The surface this binder covers belongs to a CBS domain-containing protein. It is built from several helices and a short loop, and much of it is oily, with charged and polar residues scattered through it.

Target sequence: MIAKEFEDYLLQHEETFLTPGENLAVMIDTHNVDHAILLLSQMTYSRVPVVTADKKFVGTISLTDIMSYRMRHDLPEEEFMMTDIVHMTKMDDLTVGLDYTVSDVLHKLVDESFLPVVGEDQHFYGIITRKSILKAVNSLLHGFSKKYEIRKK

Starting binder: SEEARRFFEELERDPEALREYLKDPENRYLMFRYLVLGLPGNWERFQRLYRRVMFLAFGIPEEAFDQ

Backbone model:
């Protein structure tokens, strides 16, 4: 349970922990395996969001998901590389809505490394990561006293 | 190809060369492609290389795969 003043402070600085979708590399669900490998090779994160062409959230994909699909399906090499990534996309990620609370985000990030932010009609807005929320909390710890007085009880 | 397979096998035996190779995204693409298309008949060897590559590319600890 987070004091209202801390939650309000963090939400006023949402841009420090929410990475908008337009600033992320994402996969389109009808792109193929080769596209996914190319994108993953350029990322510092091992898992990327998968969306439809009109920005509806589908799930996430990693190199592990692609390899697992390869192990389960014995396709010729060229056919496998041309397979749409939707067939190997992980679809059970925890998400939050646009009306998220900081308390709910922190609870979910205990066990998840990141949270997709998904709004109405499954529109994908971006992600919140453990790293980004920790940076925001660190900023709170250094900046909170400029707006509030903390008194020992 | 046989030439590509030999090249990646040499990298597998040389951790410093592998680390250096994976600094370049184009090299990462080639390695990831090799891993995805790898030979099913030697899964234990392939898992060792895969774990090393995931550590070097994304920082995932190799110990995370020992469970």
């Amino acid at each position: 349970m987070i004091a209202k003043e801390f939650e309000d402070y963090l939400l006023q600085h949402e841009e420090t922990f929410l990475t908008p979708g337009e600033n992320l590399a994402v996969m389109i669900d009808t792109h193929n395996v080769d596209h996914a490998i190319l994108l993953l090779s350029q990322m510092t994160y091992s898992r990327v969001p998968v969306v439809t062409a009109d920005k509806k959230f589908v799930g996430t994909i990693s190199l592990t998901d692609i390899m697992s699909y390869r192990m389960r399906h014995d396709l010729p090499e060229e056919e496998f590389m041309m397979t749409d990534i939707v067939h190997m996309t992980k679809m059970d990620d925890l998400t939050v809505g646009l009306d998220y609370t900081v308390s709910d985000v922190l609870h979910k990030l205990v066990d998840e490394s990141f949270l997709p932010v998904v709004g109405e009609d499954q529109h994908f807005y971006g992600i919140i990561t453990r790293k980004s929320i920790l940076k925001a909390v660190n900023s709170l710890l250094h900046g909170f006293s400029k707006k509030y007085e903390i008194r020992k009880k | 190809s046989e030439e590509a397979r030999r090249f990646f096998e040499e990298l597998e035996r040389d951790p410093e060369a592998l680390r250096e190779y994976l600094k370049d995204p184009e090299n990462r693409y080639l390695m990831f492609r090799y891993l995805v298309l790898g030979l099913p008949g030697n899964w234990e060897r392939f898992q060792r290389l895969y774990r090393r590559v995931m550590f070097l590319a994304f920082g995932i600890p190799e110990e995370a795969f020992d469970q």

On the target, Ile37, Leu38, Leu40, Leu63, Ile66, Met67, Met71, Phe80 and Met81 supplied most of the oily area. Asp34 and Glu77 carried negative charge, Arg70 carried positive charge, and the loop from Met43 to Ser46 completed the site. The binder met this surface mainly with its third and fourth helices. Nothing here was tested at the bench: the structures and the effects on binding all came from a prediction model.

Each variant carried several mutations and was compared with the reference, the best design so far. A variant that ranked higher became the new reference, with all its mutations; otherwise all of them were dropped.

## Variant 1: positions 29, 33 and 36

The first variant combined tyrosine 29 to leucine, arginine 33 to valine and valine 36 to methionine, all on the binder's helix 3. Tyr29 hydrogen-bonded to target Asp34 and rested on Ile37 and Leu38. Arg33 lay against Met81, and Val36 nestled among Ile37, Leu63, Ile66 and Phe80.

Predicted binding was greatly reduced. The model settled on no reliable arrangement, so there were no new contacts to read. One plausible factor is that leucine cannot hydrogen-bond to Asp34 through its side chain.

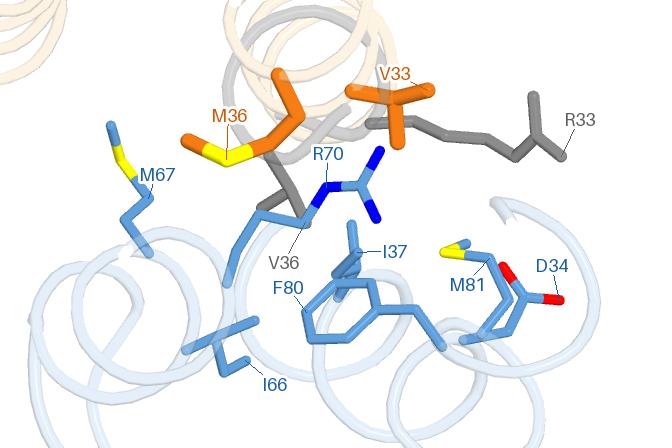
Binder mutations valine 36 to methionine and arginine 33 to valine, modelled on the reference pose near target Asp34, Ile37, Ile66, Met67, Arg70, Phe80 and Met81; old side chains are gray, new ones orange and target residues blue. The close-ups each come from a single predicted structure, whose polar contacts are dashed; a bond that most other predictions lack is treated as absent in the text.

## Variant 2: positions 29, 33 and 35

Next came tyrosine 29 to leucine again, with arginine 33 to glutamine and leucine 35 to asparagine. The first two residues had the contacts just described, while Leu35 only grazed target Leu63 and Met67.

This was also predicted to be very harmful, and again no trustworthy pose emerged. Asparagine is a polar choice beside Leu63 and Met67, which may have contributed, but the three effects cannot be separated.

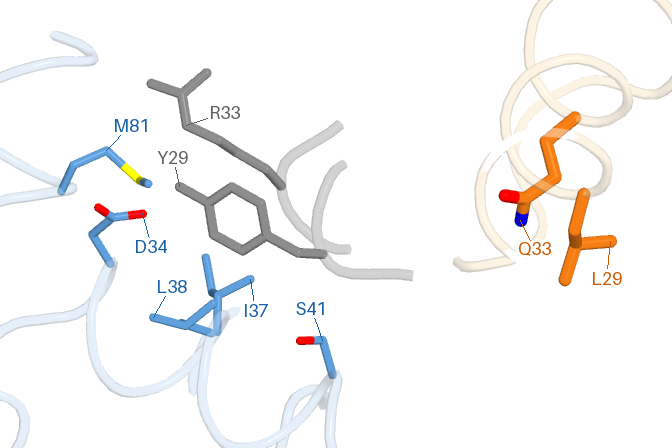
Binder mutations tyrosine 29 to leucine and arginine 33 to glutamine, modelled on the reference pose near target Asp34, Ile37, Leu38, Ser41 and Met81.

## Variant 3: positions 36, 37 and 64

This variant took valine 36 to leucine, leucine 37 to phenylalanine and alanine 64 to valine. Val36 packed as before, Leu37 covered target Glu77 and Met81, and Ala64, in a loop, had no steady contact.

The combination outperformed the reference in silico, so all three mutations were carried forward. Phe37 now reached Arg70, Glu77, Phe80 and Met81. Leu36 exchanged Phe80 for Met67, and its backbone hydrogen-bonded to Arg70. Arg33 formed a salt bridge with Glu77, although Tyr50 lost its hydrogen bond to Thr64. The broader phenylalanine probably covered more surface, but the gain belongs to the set.

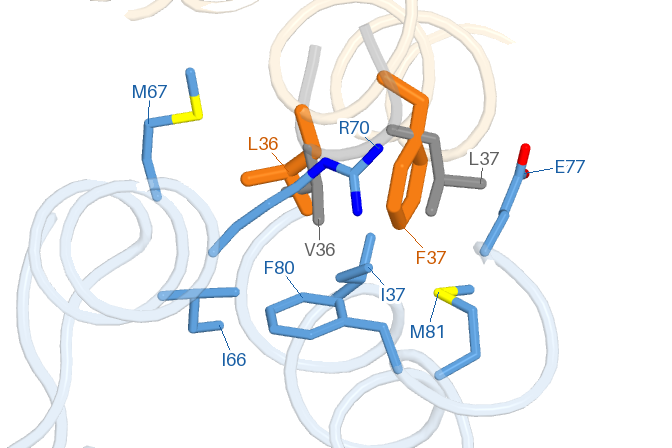
Binder mutations valine 36 to leucine and leucine 37 to phenylalanine near target Ile37, Ile66, Met67, Arg70, Glu77, Phe80 and Met81.

## Variant 4: positions 32, 41 and 58

Here phenylalanine 32 became glutamine, glycine 41 became asparagine and phenylalanine 58 became tyrosine. Phe32 packed against target Ile37, Leu40, Ser41 and Leu63. Gly41 came close to Met71, and Phe58 covered Met43 and Thr44.

Predicted binding was reduced, even though the listed contacts survived and new ones appeared. Gln32 hydrogen-bonded to the backbone of Ser41, Asn41 to Arg70, and Tyr58 to the backbone of Leu40. The contacts do not explain the loss; perhaps a polar glutamine was a poor exchange for an aromatic ring beside so many oily residues.

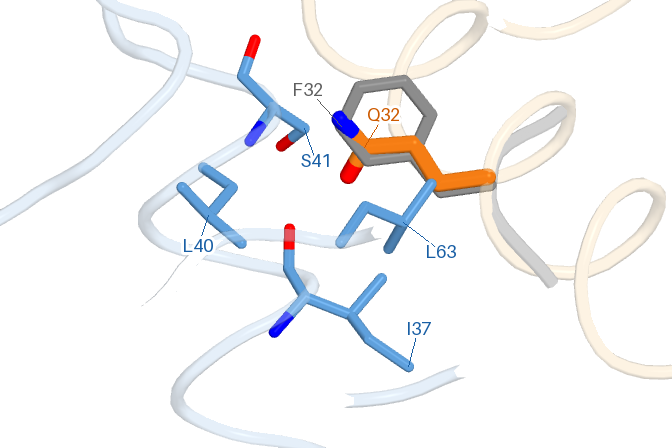
Binder mutation phenylalanine 32 to glutamine near target Ile37, Leu40, Ser41 and Leu63.

## Variant 5: positions 35, 58 and 60

The mutations were leucine 35 to isoleucine, phenylalanine 58 to arginine and isoleucine 60 to glutamate. In the reference, Leu35 packed on target Leu63, Phe58 held Met43 and Thr44, and Ile60 skimmed the loop from Thr44 to Ser46.

The variant underperformed in silico. Arg58 hydrogen-bonded to the backbone of Thr44 but let go of Met43, Ile35 made only light contact with Leu63 and Met67, and Glu60 merely neared Lys131. Replacing an aromatic ring with a charged chain beside Met43 may have cost more than the hydrogen bond returned.

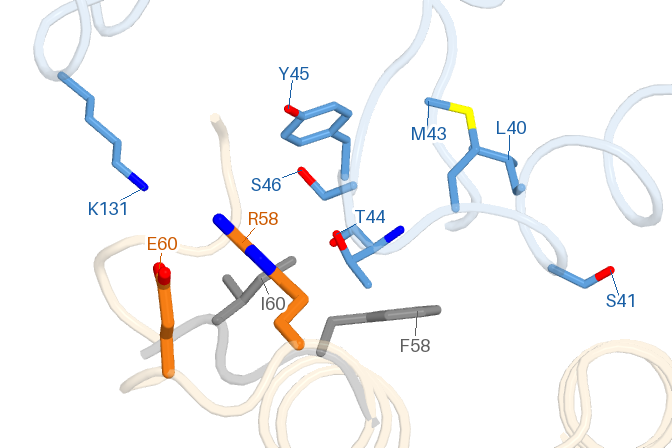
Binder mutations phenylalanine 58 to arginine and isoleucine 60 to glutamate near target Leu40, Ser41, Met43, Thr44, Tyr45, Ser46 and Lys131.

## Variant 6: positions 32, 41 and 50

This one joined phenylalanine 32 to asparagine, glycine 41 to phenylalanine and tyrosine 50 to leucine. Phe32 and Gly41 had the contacts described for variant 4, and Tyr50 packed on target Leu63.

It was predicted to be harmful. Asn32 hydrogen-bonded to Ser41 but kept only Leu63 from the old packing. Phe41 gained Met67 and Met71, and Leu50 stayed on Leu63, while Leu35 and Leu36 both let go of it. The smaller, polar asparagine likely covered the oily patch less well.

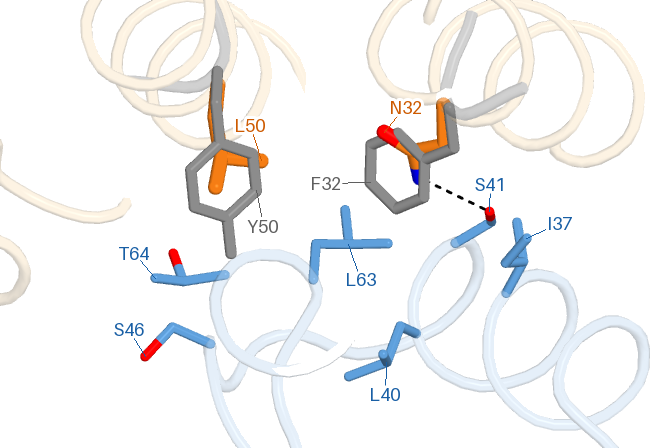
Binder mutations phenylalanine 32 to asparagine and tyrosine 50 to leucine near target Ile37, Leu40, Ser41, Ser46, Leu63 and Thr64.

## Variant 7: positions 32, 35 and 39

Phenylalanine 32 changed to leucine, leucine 35 to phenylalanine and leucine 39 to arginine. Phe32 and Leu35 both packed on target Leu63, Phe32 also touching Ile37, Leu40 and Ser41. Leu39, in a loop, grazed Met67.

The model gave a large predicted loss. Leu32 kept Ser41 and Leu63 only, Phe35 moved to Met67, and Arg39 found no steady partner. Elsewhere, Trp43 came away from Thr64 and Met67. Leucine is smaller than phenylalanine, which fits the thinner coverage at position 32.

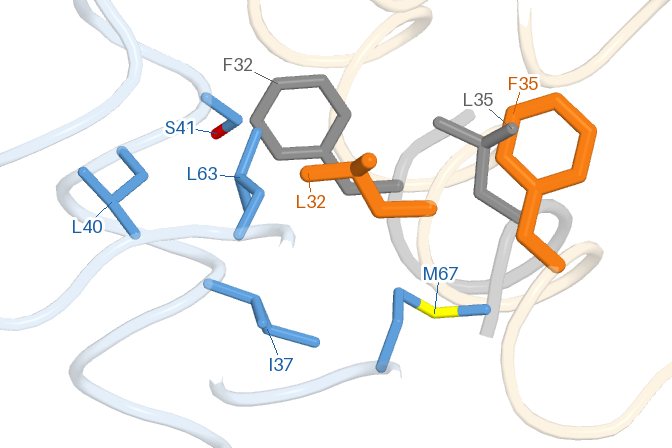
Binder mutations phenylalanine 32 to leucine and leucine 35 to phenylalanine near target Ile37, Leu40, Ser41, Leu63 and Met67.

## Variant 8: positions 33, 35 and 46

The next set was arginine 33 to glutamate, leucine 35 to methionine and phenylalanine 46 to tryptophan. Arg33 held its salt bridge with target Glu77 and lay on Met81. Leu35 packed on Leu63, and Phe46 on Leu63, Thr64 and Met67.

Predicted binding was reduced. Trp46 kept all of its predecessor's partners, while Met35 made only light contact with Leu63 and Met67. The likeliest problem was Glu33, which placed a negative charge close to negative Glu77.

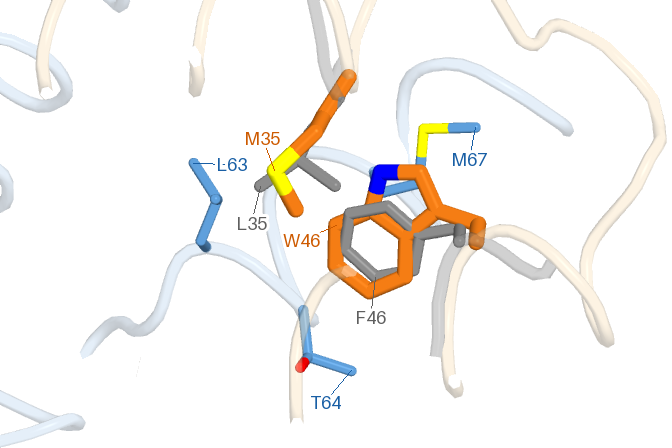
Binder mutations phenylalanine 46 to tryptophan and leucine 35 to methionine near target Leu63, Thr64 and Met67.

## Variant 9: positions 25, 29 and 58

Proline 25 went to tyrosine, tyrosine 29 to phenylalanine and phenylalanine 58 to tyrosine. Pro25 skimmed target Ser41 and Gln42, Tyr29 hydrogen-bonded to Asp34 while resting on Ile37 and Leu38, and Phe58 covered Met43 and Thr44.

This was predicted to be strongly harmful. Tyr25 packed on Gln42, and Tyr58 gained a hydrogen bond to the backbone of Leu40. Phe29 kept its oily neighbors but lost Asp34, and Arg28 lost its hydrogen bond to the backbone of Ser41. Leaving charged Asp34 without that polar partner is a reasonable suspect.

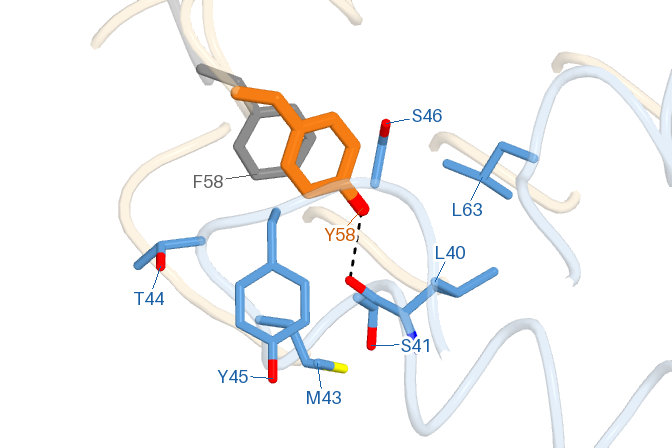
Binder mutation phenylalanine 58 to tyrosine, with the reference binder laid onto the new pose, near target Leu40, Ser41, Met43, Thr44, Tyr45, Ser46 and Leu63.

## Variant 10: positions 29, 37 and 60

Now tyrosine 29 became arginine, phenylalanine 37 became alanine and isoleucine 60 became methionine. Tyr29 engaged Asp34, Ile37 and Leu38 on the target; Phe37 covered Arg70, Glu77, Phe80 and Met81; Ile60 brushed the loop.

A large predicted loss followed, and the whole binder shifted. Arg29 kept only Leu38, while Arg33 took up a salt bridge with Asp34. Ala37 scarcely reached Arg70 and Glu77, and Met60 had no steady contact. Alanine is probably too small to replace the ring at position 37.

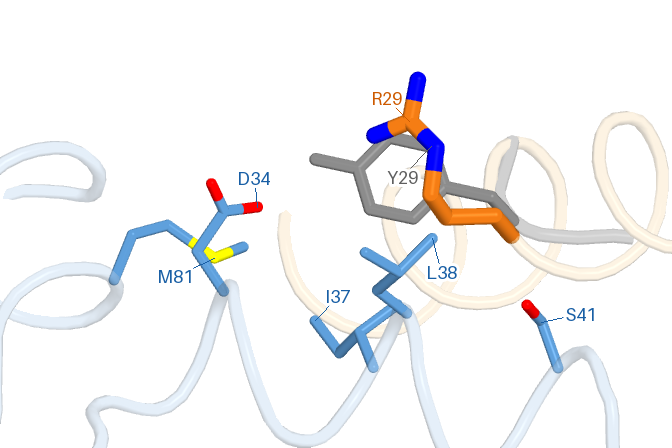
Binder mutation tyrosine 29 to arginine near target Asp34, Ile37, Leu38, Ser41 and Met81.

## Variant 11: positions 32, 37 and 60

The mutations were phenylalanine 32 to aspartate, phenylalanine 37 to glutamine and isoleucine 60 to leucine. The two aromatic rings covered the target patches already described, and Ile60 grazed Thr44, Tyr45 and Ser46.

Predicted binding fell sharply, with no dependable placement of the binder. Two aromatic side chains had been replaced by polar ones, and the negative charge at position 32 seems especially ill suited to Ile37, Leu40 and Leu63.

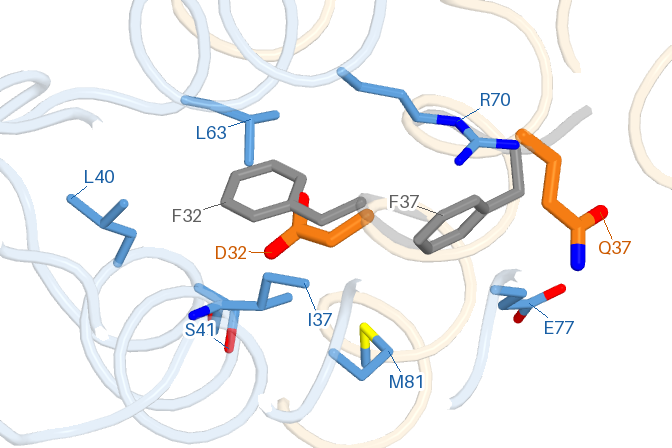
Binder mutations phenylalanine 32 to aspartate and phenylalanine 37 to glutamine, modelled on the reference pose near target Ile37, Leu40, Ser41, Leu63, Arg70, Glu77 and Met81.

## Variant 12: positions 36, 43 and 58

Leucine 36 and tryptophan 43 both became tyrosine, and phenylalanine 58 became tryptophan. Leu36 packed on target Ile37, Leu63, Ile66 and Met67; Trp43 on Thr64, Met67, Ser68 and Met71; Phe58 on Met43 and Thr44.

The model ranked this far below the reference, in a shifted pose. Tyr36 and Trp58 gained hydrogen bonds to the backbones of Leu63 and Met43, respectively. Yet Tyr43 kept only Met71, and Phe32 lost Ile37, Leu40 and Ser41. The smaller ring at position 43 may have contributed.

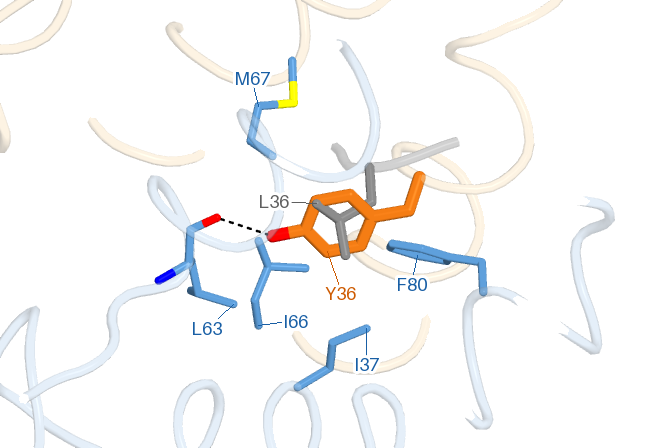
Binder mutation leucine 36 to tyrosine near target Ile37, Leu63, Ile66, Met67 and Phe80.

## Variant 13: positions 17, 36 and 40

This set was alanine 17 to leucine, leucine 36 to valine and proline 40 to serine. Neither Ala17 nor Pro40 had a steady target contact. Leu36 had the packing just listed, plus a backbone hydrogen bond to Arg70.

Predicted binding improved, and all three mutations joined the reference, returning position 36 to its original valine. Val36 itself touched less, keeping Leu63 and Ile66. Around Gln42, however, Pro25 gained a backbone hydrogen bond, Arg28 a side-chain one, and Phe58 new packing. A small resettling of the binder could account for this, but the contacts do not show which mutation mattered.

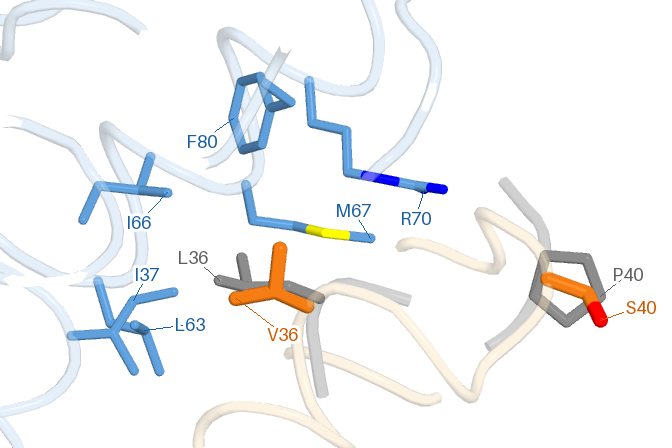
Binder mutations leucine 36 to valine and proline 40 to serine near target Ile37, Leu63, Ile66, Met67, Arg70 and Phe80.

## Variant 14: positions 28, 35 and 58

Arginine 28 changed to isoleucine, leucine 35 to glutamate and phenylalanine 58 to tyrosine. Arg28 hydrogen-bonded to target Gln42 and to the backbone of Ser41, Leu35 packed on Leu63, and Phe58 covered Gln42, Met43 and Thr44.

The set was predicted to be very harmful, and the model offered no pose worth interpreting. Glutamate's charge beside oily Leu63 is a likely contributor.

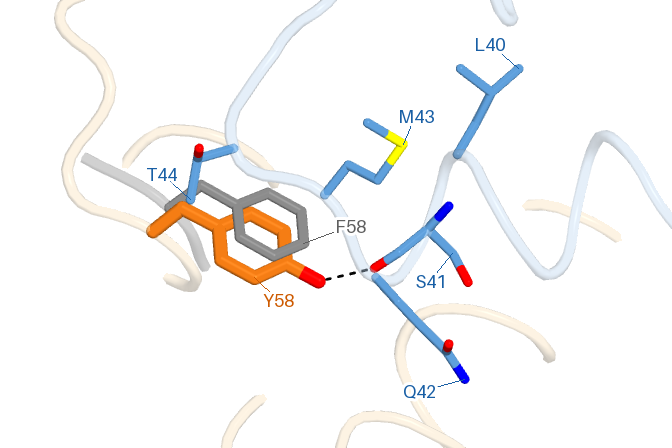
Binder mutation phenylalanine 58 to tyrosine near target Leu40, Ser41, Gln42, Met43 and Thr44.

## Variant 15: positions 25, 29 and 37

Here proline 25 became asparagine, tyrosine 29 phenylalanine and phenylalanine 37 alanine. Pro25 offered its backbone to target Gln42, Tyr29 bonded to Asp34, and Phe37 spread over Arg70, Glu77, Phe80 and Met81.

There was a large predicted loss. Asn25 added a side-chain hydrogen bond to Gln42, and Arg33 formed a salt bridge with Asp34. Against that, Phe29 had no hydrogen bond to Asp34, and Ala37 kept only Glu77. The small alanine again left much of its patch uncovered, a probable part of the cost.

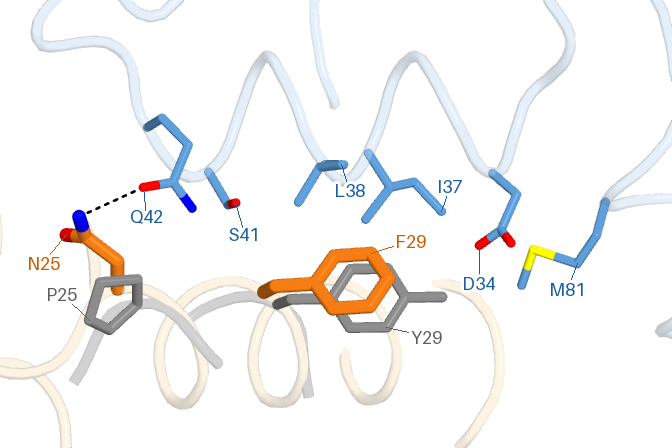
Binder mutations tyrosine 29 to phenylalanine and proline 25 to asparagine near target Asp34, Ile37, Leu38, Ser41, Gln42 and Met81.

## Variant 16: positions 32, 33 and 60

The mutations were phenylalanine 32 to valine, arginine 33 to glutamate and isoleucine 60 to histidine. Phe32 packed on target Leu40, Ser41 and Leu63, Arg33 paired with Glu77 and lay on Met81, and Ile60 grazed the loop.

Predicted binding dropped steeply, without a reliable pose. Swapping arginine's positive charge for a negative one near Glu77 probably hurt, though the smaller valine may have mattered too.

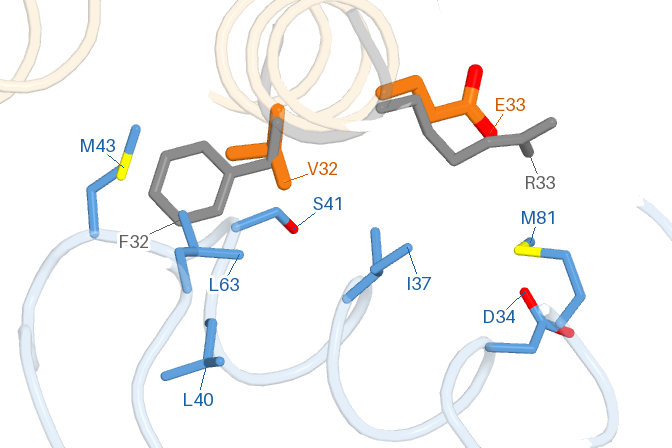
Binder mutations phenylalanine 32 to valine and arginine 33 to glutamate near target Asp34, Ile37, Leu40, Ser41, Met43, Leu63 and Met81.

## Variant 17: positions 41, 46 and 65

Glycine 41 and phenylalanine 46 both became alanine, and phenylalanine 65 became methionine. Gly41 skimmed target Met67 and Met71, Phe46 packed on Leu63, Thr64 and Met67, and Phe65 rested on Ser46.

Predicted binding was essentially unchanged, so the reference stayed. Ala46 only grazed Met67, and Ala41 had no steady contact. Met65 gained a backbone hydrogen bond to Ser46, and Ile60 now packed on Thr44. These small gains may have offset the lost aromatic packing.

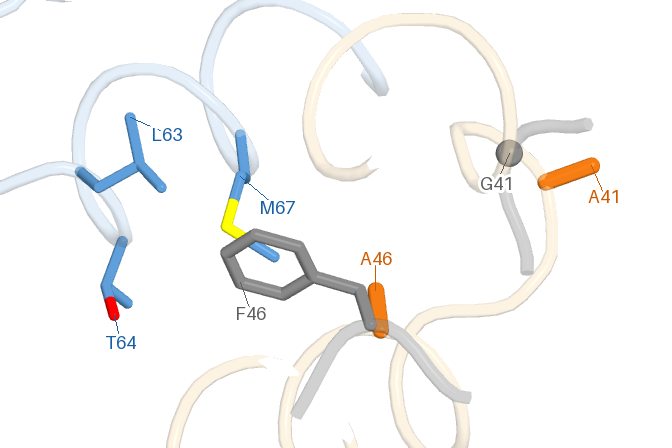
Binder mutations phenylalanine 46 to alanine and glycine 41 to alanine near target Leu63, Thr64 and Met67.

## Variant 18: positions 29, 50 and 58

Tyrosine 29 went to leucine, tyrosine 50 to glycine and phenylalanine 58 to methionine. Tyr29 engaged target Asp34, Ile37 and Leu38, Tyr50 sat on Leu63, and Phe58 covered Gln42, Met43 and Thr44.

The variant was predicted to be harmful. Leu29 kept its oily contacts but not the hydrogen bond, Gly50 touched nothing steadily, and Met58 held Ser41 and Met43. Arg33 swapped Glu77 for Asp34. With no side chain, glycine could not replace tyrosine's packing, although Met54 moved onto Leu63.

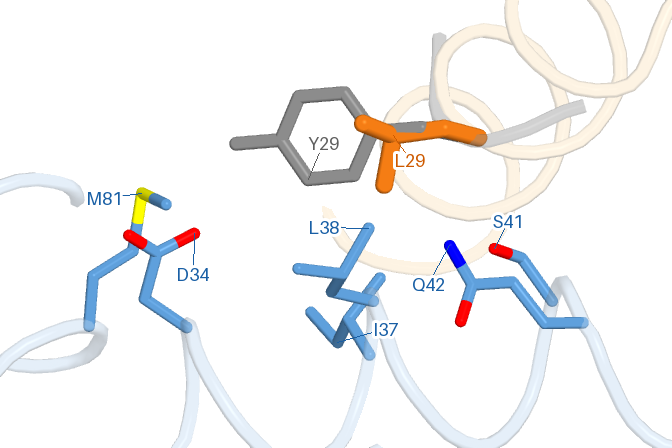
Binder mutation tyrosine 29 to leucine near target Asp34, Ile37, Leu38, Ser41, Gln42 and Met81.

## Variant 19: positions 25, 28 and 60

This variant made proline 25 serine, arginine 28 methionine and isoleucine 60 lysine. Pro25 hydrogen-bonded to target Gln42 through its backbone, Arg28 bonded to Gln42 and the backbone of Ser41, and Ile60 brushed the loop.

The mutations were predicted to be harmless together, and the reference was kept. Ser25 preserved the backbone bond. Met28 still packed on Ser41 but lost both hydrogen bonds, and Lys60 had no steady contact. Methionine's packing may have been enough to hold this spot.

## The design that came out on top

The best design was variant 13, predicted to be far better than the start. It differed by alanine 17 to leucine, leucine 37 to phenylalanine, proline 40 to serine and alanine 64 to valine.

Final binder: SEEARRFFEELERDPELLREYLKDPENRYLMFRYLVFGLSGNWERFQRLYRRVMFLAFGIPEEVFDQ

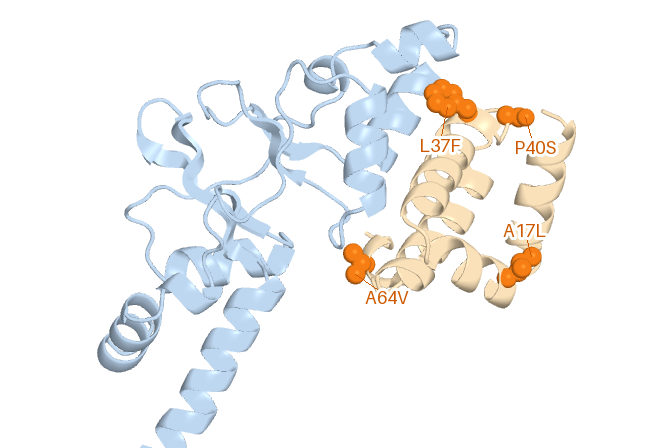
The whole final complex, with the target in pale blue, the binder in pale orange and the side chains that differ from the start as orange spheres.

## What this target wants from a binder

The predictions favored a helix 3 that alternates oily and polar roles. Since mutations always came in sets, these lessons are tendencies, not isolated effects.

Position 37 favored a large aromatic: phenylalanine arrived with a gain, while alanine and glutamine appeared only in large losses. Phe32 looked similarly valuable against target Leu40 and Leu63, since every replacement, whether polar, charged or simply smaller, came in a losing set. Position 36 accepted valine or leucine; methionine and tyrosine appeared in large losses.

Tyr29 combined oily packing with a hydrogen bond to Asp34, and no set that replaced it held its rank. Arg33 suited the negative charge of Glu77, so glutamate there is best avoided. Leu35 favored staying leucine beside Leu63, and Phe58 favored staying phenylalanine over the Met43 loop, where even tyrosine's extra hydrogen bond never came with a gain.

On helix 4, Trp43 covered a broad patch around Met67 and Met71, though only one replacement was tried. Tyr50 was lost only in losing sets. Some positions looked more forgiving: serine at 25, methionine at 28, alanine at 46 and methionine at 65 all appeared in sets that left predicted binding unchanged.

In short, the predictions favor broad aromatics over the oily patches, a positive charge near Glu77 and a hydrogen-bonding partner for Asp34. They warn against placing small, polar or negatively charged side chains where the large oily ones now sit.